The starting design is a 90-residue minibinder set against a BrnT family toxin from Acidithiobacillus. Its first helix lies across the target's β-strands, a short strand runs alongside one of them, and its third helix rests on the target's N-terminal segment and a nearby loop. All structures and outcomes here come from a model that predicts structure, so real binding may differ.

Target sequence: MPSGVFFDDRALTTEDVNAEGEQHLVTMGRDFLGRVLIVVYTELSEDEIRLISARKASPGECKAYAKGVTP

Starting binder sequence: SRRRARLLALLLGTIAMILQENMRELAGEGPEPPDYHVVVDEPVTEKSLIESLKNSIAILKKLDKKRPSEIRKEAIAFLEKMLKEVEAAA

Predicted complex (target, then binder):
């Protein structure tokens, strides 16, 4: 039985550095409706994140997700 | 851990997208722009996640009473399942 916690084990995470030098994590992963989302966040601690944005992936990003690469 | 942060981010992002879509539906607005995003300025912890799930479920149930929707019922069921799992892990 799955743990029941939503988890996309094919999610891809990369680091992104903004113009201010701030490091953000960018994860491209699938939601329970099968849509690919792009979430931008930062880790504050082991149990804390700060969610910066969430949006649907573009067609190009969806293609990259299907290939297992980050755009 | 990085795996836990990824899970939190995806779950919070999914919750935000579901709520946004439902709030726009109630207001009679069209689809969100492709670059629409949610900003959260406060830390998100396991307790904060549980509260967010409970609040989202309550809002969606209120909306479903006013305008029943099968997609909304599926979202409610998903969020209730996630809440159970998060609470069991606490």
């Amino acid at each position: 039985m799955p743990s029941g916690v939503f988890f996309d084990d094919r999610a891809l995470t990369t680091e992104d550095v903004n113009a201010e030098g701030e490091q953000h994590l960018v994860t491209m992963g699938r939601d329970f409706l099968g849509r690919v989302l792009i979430v931008v966040y930062t880790e504050l601690s082991e149990d804390e994140i700060r969610l910066i944005s969430a949006r649907k992936a573009s067609p190009g990003e969806c293609k990259a997700y299907a290939k297992g690469v980050t755009p | 851990s990085r795996r836990r942060a990824r899970l939190l981010a995806l779950l919070l992002g999914t919750i935000a997208m579901i709520l946004q879509e439902n709030m726009r539906e109630l207001a009679g607005e069209g689809p969100e722009p492709p670059d629409y995003h949610v900003v959260v300025d406060e830390p998100v912890t396991e307790k904060s996640l549980i509260e967010s799930l409970k609040n989202s479920i309550a809002i969606l149930k209120k909306l479903d009473k006013k305008r029943p929707s099968e997609i909304r019922k599926e979202a409610i069921a998903f969020l209730e399942k996630m809440l159970k799992e998060v609470e069991a892990a606490a």

Along binder helix 1, Ala9 sits against target Tyr41, Leu10 against target Thr27 and Gly29, and Thr14 against target Asp31 and Phe32. Further on, binder Met17 meets target Leu37, Ala54 and Arg55, and binder Glu21 forms a salt bridge with target Arg35. The binder's strand pairs through the backbone of Val44 with target Ile49, while Phe78 and Met82 of helix 3 lie on target Phe6. Each candidate is made from the best design so far, called the baseline, and compared with it.

The first candidate, E21D/H37D/F78E, leaves predicted binding about the same. Asp21 is shorter than the glutamate it replaces but still pairs with target Arg35. In the binder's loop, His37 only grazes target Ser53 and Ala54, whereas Asp37 rests on target Arg55. Glu78 keeps the phenylalanine's contact with target Phe32 and gives up target Phe6. These small shifts may offset one another, and the edits are not kept.

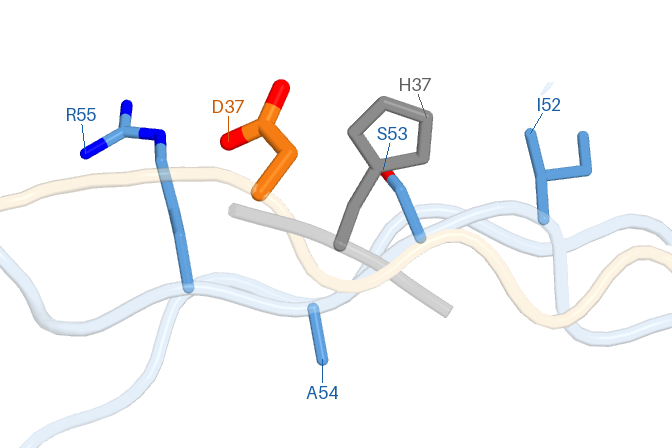
H37D is shown with the old side chain in gray, the new one in orange, and target Ile52, Ser53, Ala54 and Arg55 in blue. Dashes in these pictures mark polar contacts in a single prediction; the discussion ignores those that don't recur across predictions.

A9V/T14K/V38I gives a large predicted loss. The model cannot place this binder with confidence, so there are no new contacts to read. Valine adds a branch where Ala9 meets target Tyr41, lysine puts a long charged chain where Thr14 meets target Asp31 and Phe32, and isoleucine enlarges a loop residue near target Ile52 to Ala54. Crowding is plausible, but no single edit can be blamed.

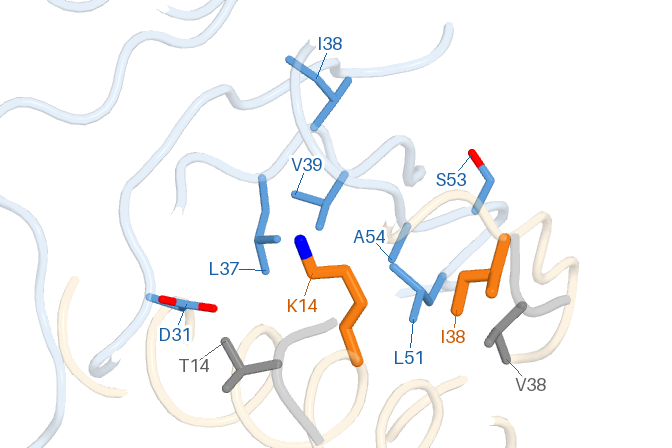
T14K and V38I are laid onto the earlier design's pose, among target residues including Asp31, Leu37, Ser53 and Ala54.

With A9I/E21W, the design is less likely to bind, by the model, and again has no reliable placement. Tryptophan cannot reproduce the salt bridge from binder Glu21 to target Arg35, and isoleucine needs more room than Ala9 beside target Tyr41. Either could account for the result. The starting design remains the baseline.

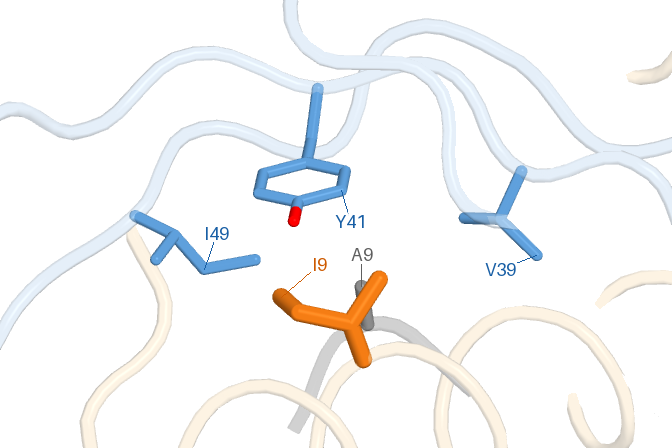
A9I is shown beside target Val39, Tyr41 and Ile49.

L7Y/E42K/E74K improves the modelled interface and becomes the baseline. Tyr7 lies against target Met1, in place of the leucine's contacts with target Phe6 and Phe7. Glu42 hardly reaches target Ile49, but Lys42 makes a backbone hydrogen bond with target Leu51, and neighbouring binder Asp41 gains one with target Ile52. Binder Met17 also picks up target Lys56, while position 74 stays at the fringe of target Phe32. Fuller strand pairing may explain the gain, though the three edits are not separated here.

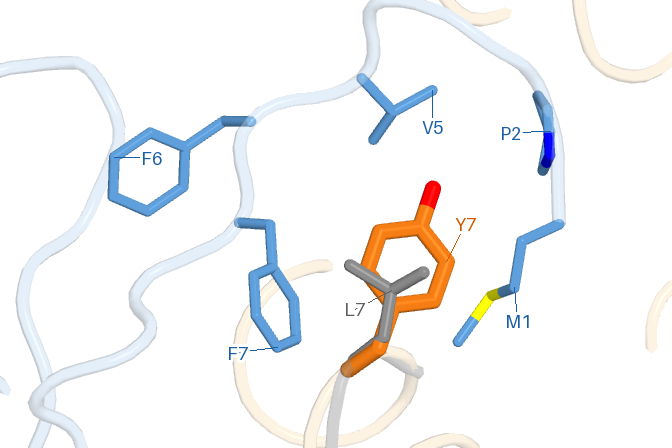
L7Y is shown with target Met1, Pro2, Val5, Phe6 and Phe7.

The single edit T14Q brings a predicted gain and is carried forward. Like threonine, Gln14 lies against target Asp31, but it also hydrogen-bonds to the backbone of target Phe32. The longer side chain probably lets its amide reach a backbone group that the threonine hydroxyl cannot. Elsewhere, binder Leu12 settles on target Ile49 and binder Ala75 on target Phe32, although the newly made contacts with target Lys56 and Ile52 drop away.

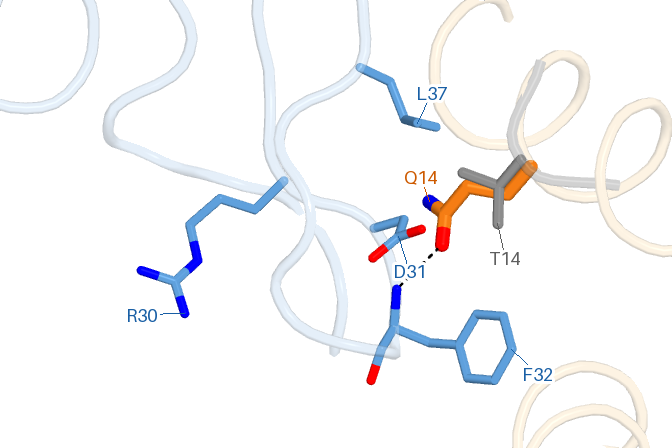
T14Q is shown among target Arg30, Asp31, Phe32 and Leu37.

L10K/I18L is expected to be a much weaker binder. Leu18 meets target Phe32 just as isoleucine does, while Lys10 keeps target Thr27 and loses target Gly29. A glycine in a strand leaves a shallow hollow that a nonpolar side chain can cover, and burying a charge there would be costly. That makes Lys10 the likelier cause, although it is not tested alone.

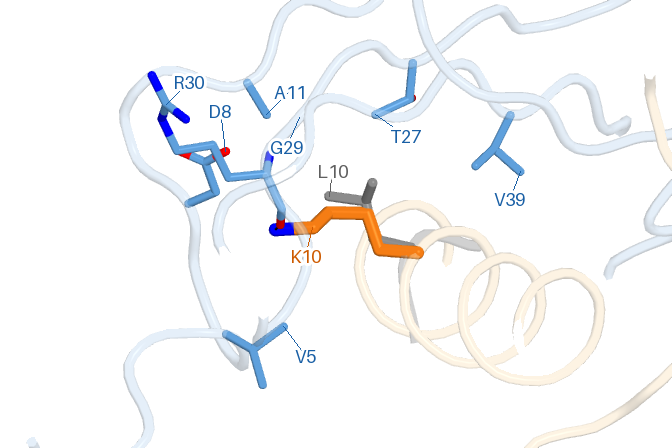
L10K is shown with target residues including Ala11, Thr27, Gly29 and Val39.

P43E makes no appreciable difference to the prediction, and the baseline stands. Pro43 touches target Leu44 and Glu48, whereas Glu43 keeps only the leucine, perhaps because like charges stay apart. Binder Asp41 regains its backbone bond with target Ile52. The strand does not appear to depend on the proline ring.

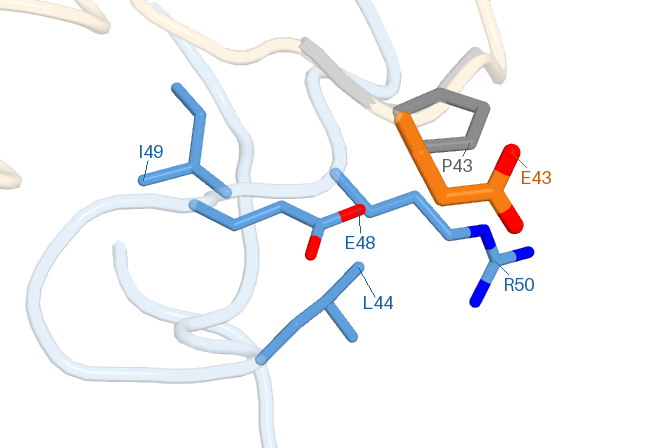
P43E is shown next to target Leu44, Glu48, Ile49 and Arg50.

After H37F/K42L, the modelled interface is about as good as before, and neither edit is kept. Phe37 rests on target Arg55, as His37 does in the current baseline, and binder Phe78 loses touch with target Phe6. Leu42 retains the bond to target Leu51. Because that bond joins main-chain atoms, it can survive a switch from a charged side chain to a nonpolar one.

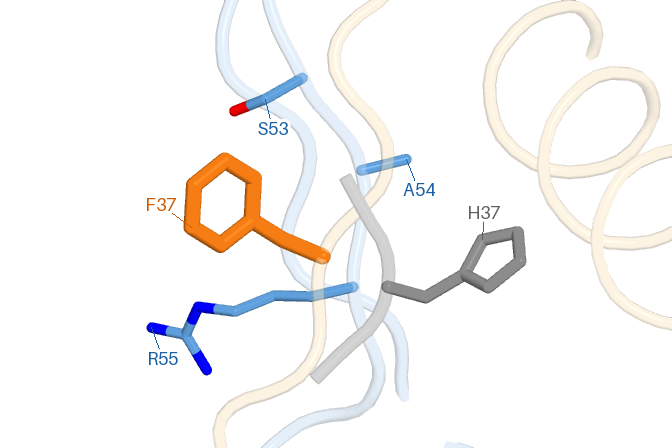
H37F is shown near target Ser53, Ala54 and Arg55.

With R4N/A9W, the modelled interface deteriorates sharply. Asn4 gives up the salt bridge that Arg4 makes with target Asp47. Trp9 reaches beyond target Tyr41 to target Ala11, Thr27 and Val39, but binder Ala5, Arg6 and Leu8 lose their packing against target Glu43, Thr27 and Ile49, respectively. The large ring seems to prop the start of the helix away from the target, though the missing salt bridge may contribute too. A residue can gain contacts at its neighbours' expense.

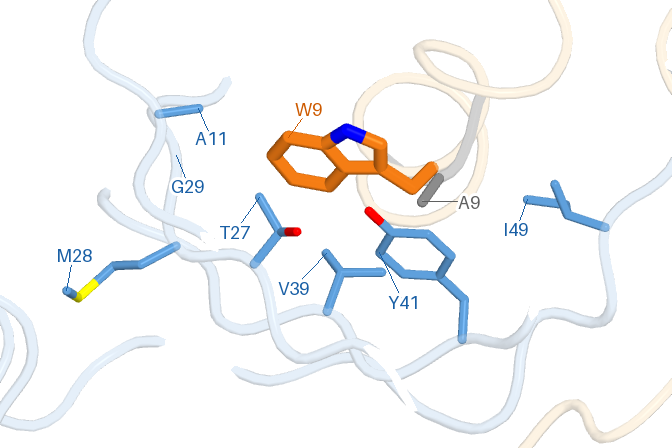
A9W is shown with target residues including Ala11, Thr27, Val39 and Tyr41.

Y7L/P43R comes out level with the baseline in the model and is not adopted. Tyr7 by now only brushes target Phe7, and leucine sits more closely against it. Arg43 keeps the contact with target Leu44 and forms a salt bridge with target Glu48, and binder Asp41 again bonds to target Ile52. These contacts look helpful, and they do not explain why the outcome is unchanged.

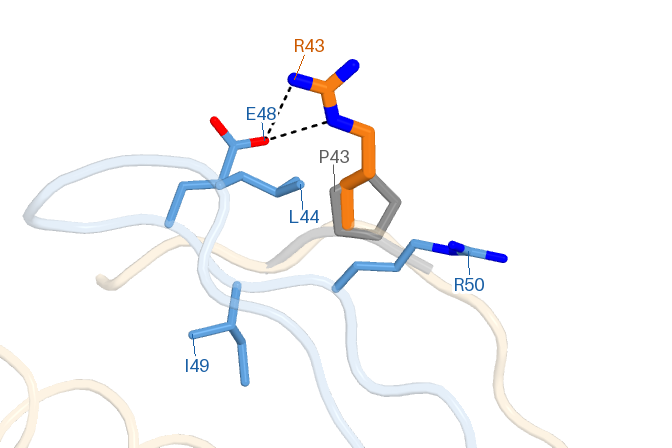
P43R is shown alongside target Leu44, Glu48, Ile49 and Arg50.

A9W/P43Q/M82W is far less likely to bind, by the model, which finds no convincing bound arrangement. The edits disturb three baseline sites: Ala9 on target Tyr41, Pro43 on target Leu44 and Glu48, and Met82 on target Phe6. Position 43 has already accepted other side chains, whereas every candidate that enlarges Ala9 has fared worse. Suspicion therefore falls on Trp9, without clearing Trp82.

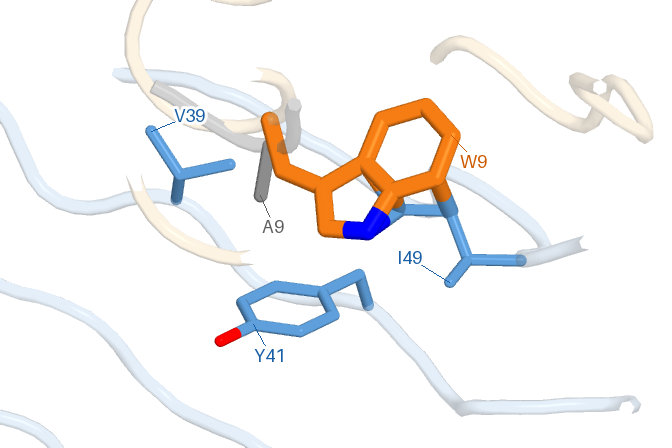
A9W is shown beside target Val39, Tyr41 and Ile49.

For S1P/G13E/K74Q, the result is a large predicted loss, with the binder's position left uncertain. In the baseline, Ser1 and Lys74 make only glancing contacts. So does Gly13, but it faces target Val39, Leu51 and Ala54, all nonpolar. Glutamate would push both bulk and charge toward that patch, which is a plausible cause. A residue with little contact may still matter for the room it leaves.

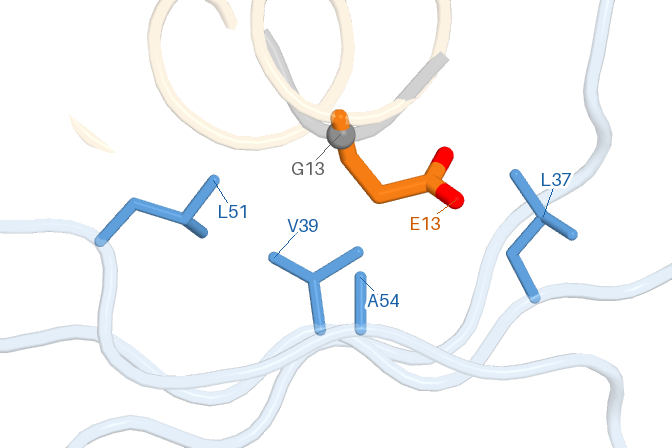
G13E is shown with target Leu37, Val39, Leu51 and Ala54.

R2M/V44Q/T45E is predicted to bind about as well as the baseline, which stays in place. Met2 lies on target Leu25 as the arginine does, and Gln44 preserves the backbone bond to target Ile49. Glu45 still touches target Glu48 but now brings a like charge close to it. A new backbone bond from binder Glu46 to target Asp47 may compensate.

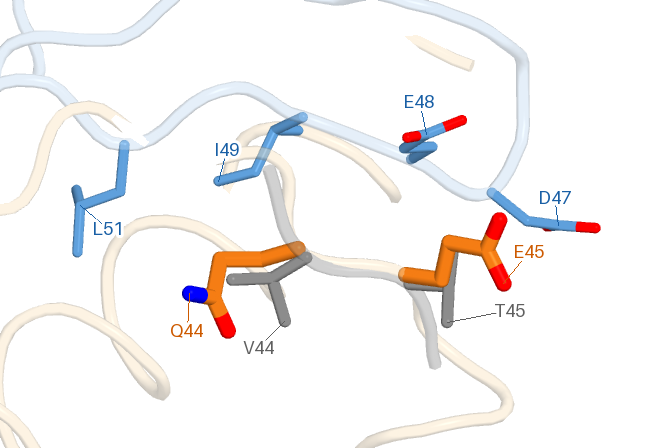
V44Q and T45E are shown with target Asp47, Glu48, Ile49 and Leu51.

Under M17H/D41Q/P43H, the modelled interface deteriorates. His17 leaves the methionine's site on target Leu37, Ala54 and Arg55 and touches target Lys56 instead. Gln41 has a backbone bond with target Leu51 but lacks the aspartate's salt bridge to target Arg50, and binder Leu12 comes off target Ile49. New hydrogen bonds from His43 to target Glu48 and from binder Ser1 to target Glu43 do not make up the difference. The lost nonpolar packing and the lost charge pair are both credible causes.

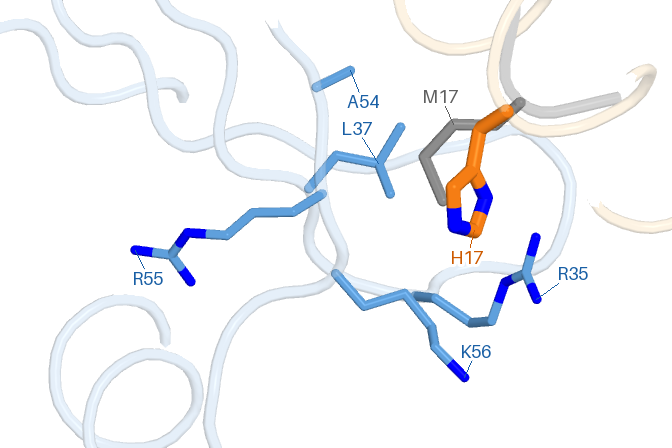
M17H is shown among target Arg35, Leu37, Ala54, Arg55 and Lys56.

L10M/P43R/E85I is expected to be a stronger binder, and all three edits enter the baseline. Met10 keeps target Thr27 and Gly29 and extends to target Val39, suggesting that a flexible nonpolar chain fits this surface well. Arg43 pairs with target Glu48, and the bond from binder Asp41 to target Ile52 returns. Ile85 trades the glutamate's hydrogen bonds to the backbone of target Gly4 and Val5 for packing on that valine. Since P43R brings no gain in its earlier pairing, Met10 or Ile85 may matter more, but neither is isolated.

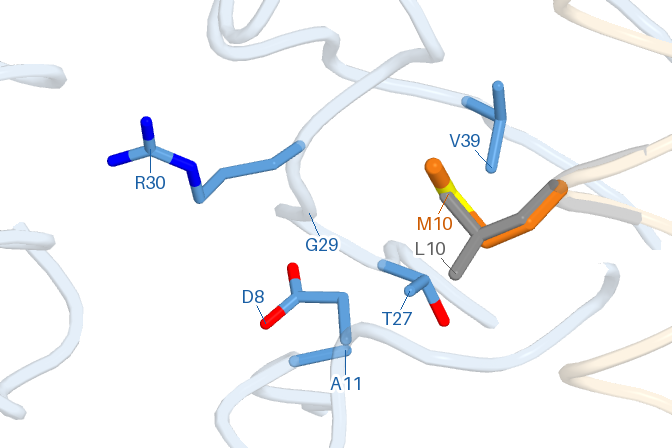
L10M is shown with target residues including Thr27, Gly29 and Val39.

Y7L, now on its own, leaves the prediction essentially unchanged, so tyrosine stays. Both side chains lie against target Phe6, and the tyrosine's ring and hydroxyl seem to add little here. This also casts doubt on Tyr7 as the source of the gain when it first came in.

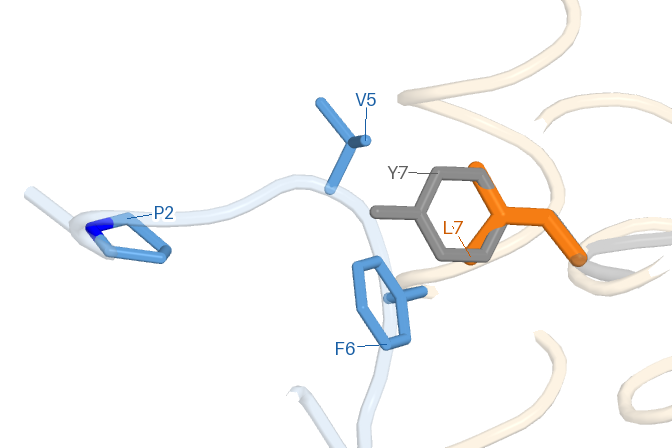
Y7L is shown near target Pro2, Val5 and Phe6.

R3K/L12Q is more likely to bind, by the model, and becomes the baseline. Arg3 has no stable contact at this stage, and Lys3 only skims target Phe7. Gln12 sits against target Leu51, which the leucine scarcely reaches, while binder Ile85 loses target Val5. Glutamine may lay its methylene groups on the target while leaving its amide in water, but these modest changes explain the gain only in part.

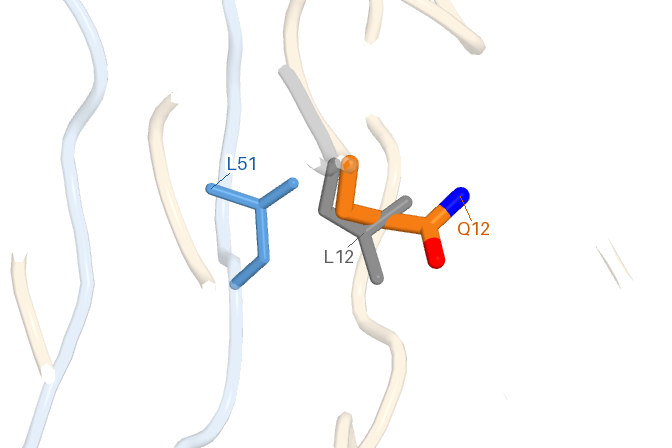
L12Q is shown beside target Leu51.

With G13A/E46H, predicted binding holds steady and the edits are not retained. Ala13 rests its methyl group on target Val39, His46 just reaches target Asp47 where the glutamate has no lasting contact, and binder Arg6 gains a hydrogen bond to target Thr13. Position 13 thus appears to have room for a methyl group, with no clear benefit from filling it.

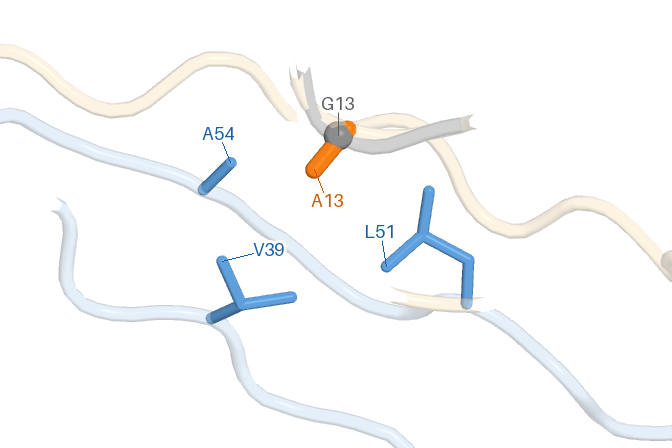
G13A is shown with target Val39, Leu51 and Ala54.

M17L/R43F produces neither a predicted gain nor a loss, and the baseline is unchanged. Leu17 covers target Ala54 and Arg55 as methionine does and also reaches target Leu37, consistent with a site that suits aliphatic side chains. Phe43 gives up the salt bridge to target Glu48 and lies on target Leu44 and Arg50, so packing may stand in for the charge pair.

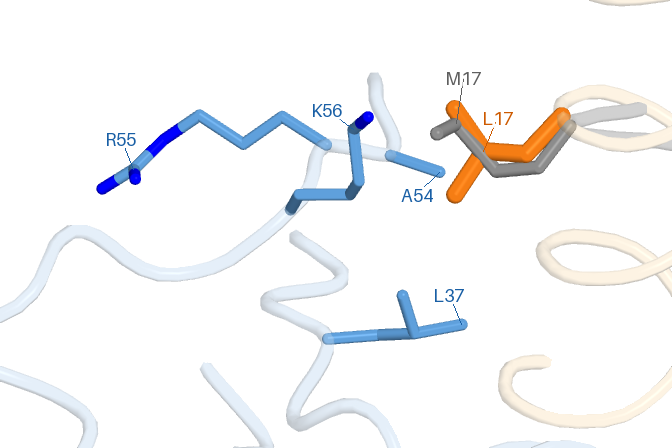
M17L is shown among target Leu37, Ala54, Arg55 and Lys56.

The best design overall is the baseline reached with R3K/L12Q. Relative to the start it carries R3K/L7Y/L10M/L12Q/T14Q/E42K/P43R/E74K/E85I. It is expected to be a much stronger binder than the starting design, and the model is confident in its interface.

Final binder sequence: SRKRARYLAMLQGQIAMILQENMRELAGEGPEPPDYHVVVDKRVTEKSLIESLKNSIAILKKLDKKRPSEIRKKAIAFLEKMLKIVEAAA

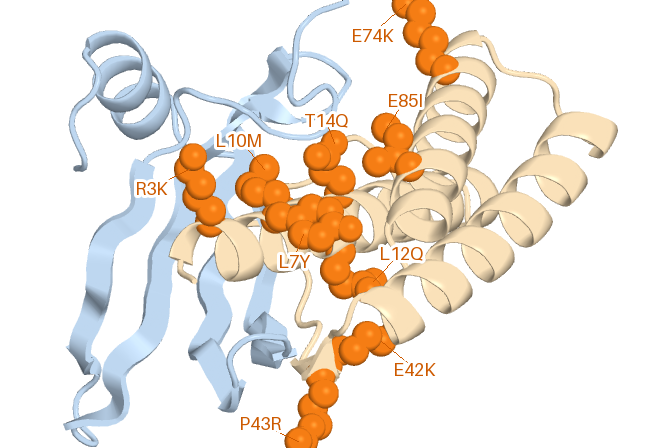
The whole final complex is shown with the target in pale blue, the binder in pale orange, and side chains that differ from the start as orange spheres.

Against this target, the predictions favor a helix that lies close against the β-strands, with small residues at the tight spots: alanine at binder position 9, facing target Tyr41, and glycine or alanine at 13, near target Val39. Around these they favor aliphatic side chains, with methionine or leucine at position 10 over target Thr27 and Gly29, and at 17 beside target Ala54 and Arg55. Glutamine at 14, bonding to the backbone of target Phe32, is the one gain traced to a single edit. Binder Ile18, Ala75 and Phe78 cover that same phenylalanine, while binder Tyr7, Met82 and Ile85 cover target Phe6.

The predictions also favor backbone pairing between binder residues 38 to 44 and the target strand from Ile49 to Ala54, with considerable freedom in the side chains at binder positions 42, 43 and 44. Salt bridges join binder Arg4 to target Asp47, an acidic residue at binder position 21 to target Arg35, and binder Asp41 to target Arg50. The candidates that remove these fare worse in the model, as do those with a side chain larger than alanine at position 9, lysine at 10 or 14, glutamate at 13, or histidine at 17. Each of these cautions rests on combined edits, and the one against bulk at position 9 has the most consistent support.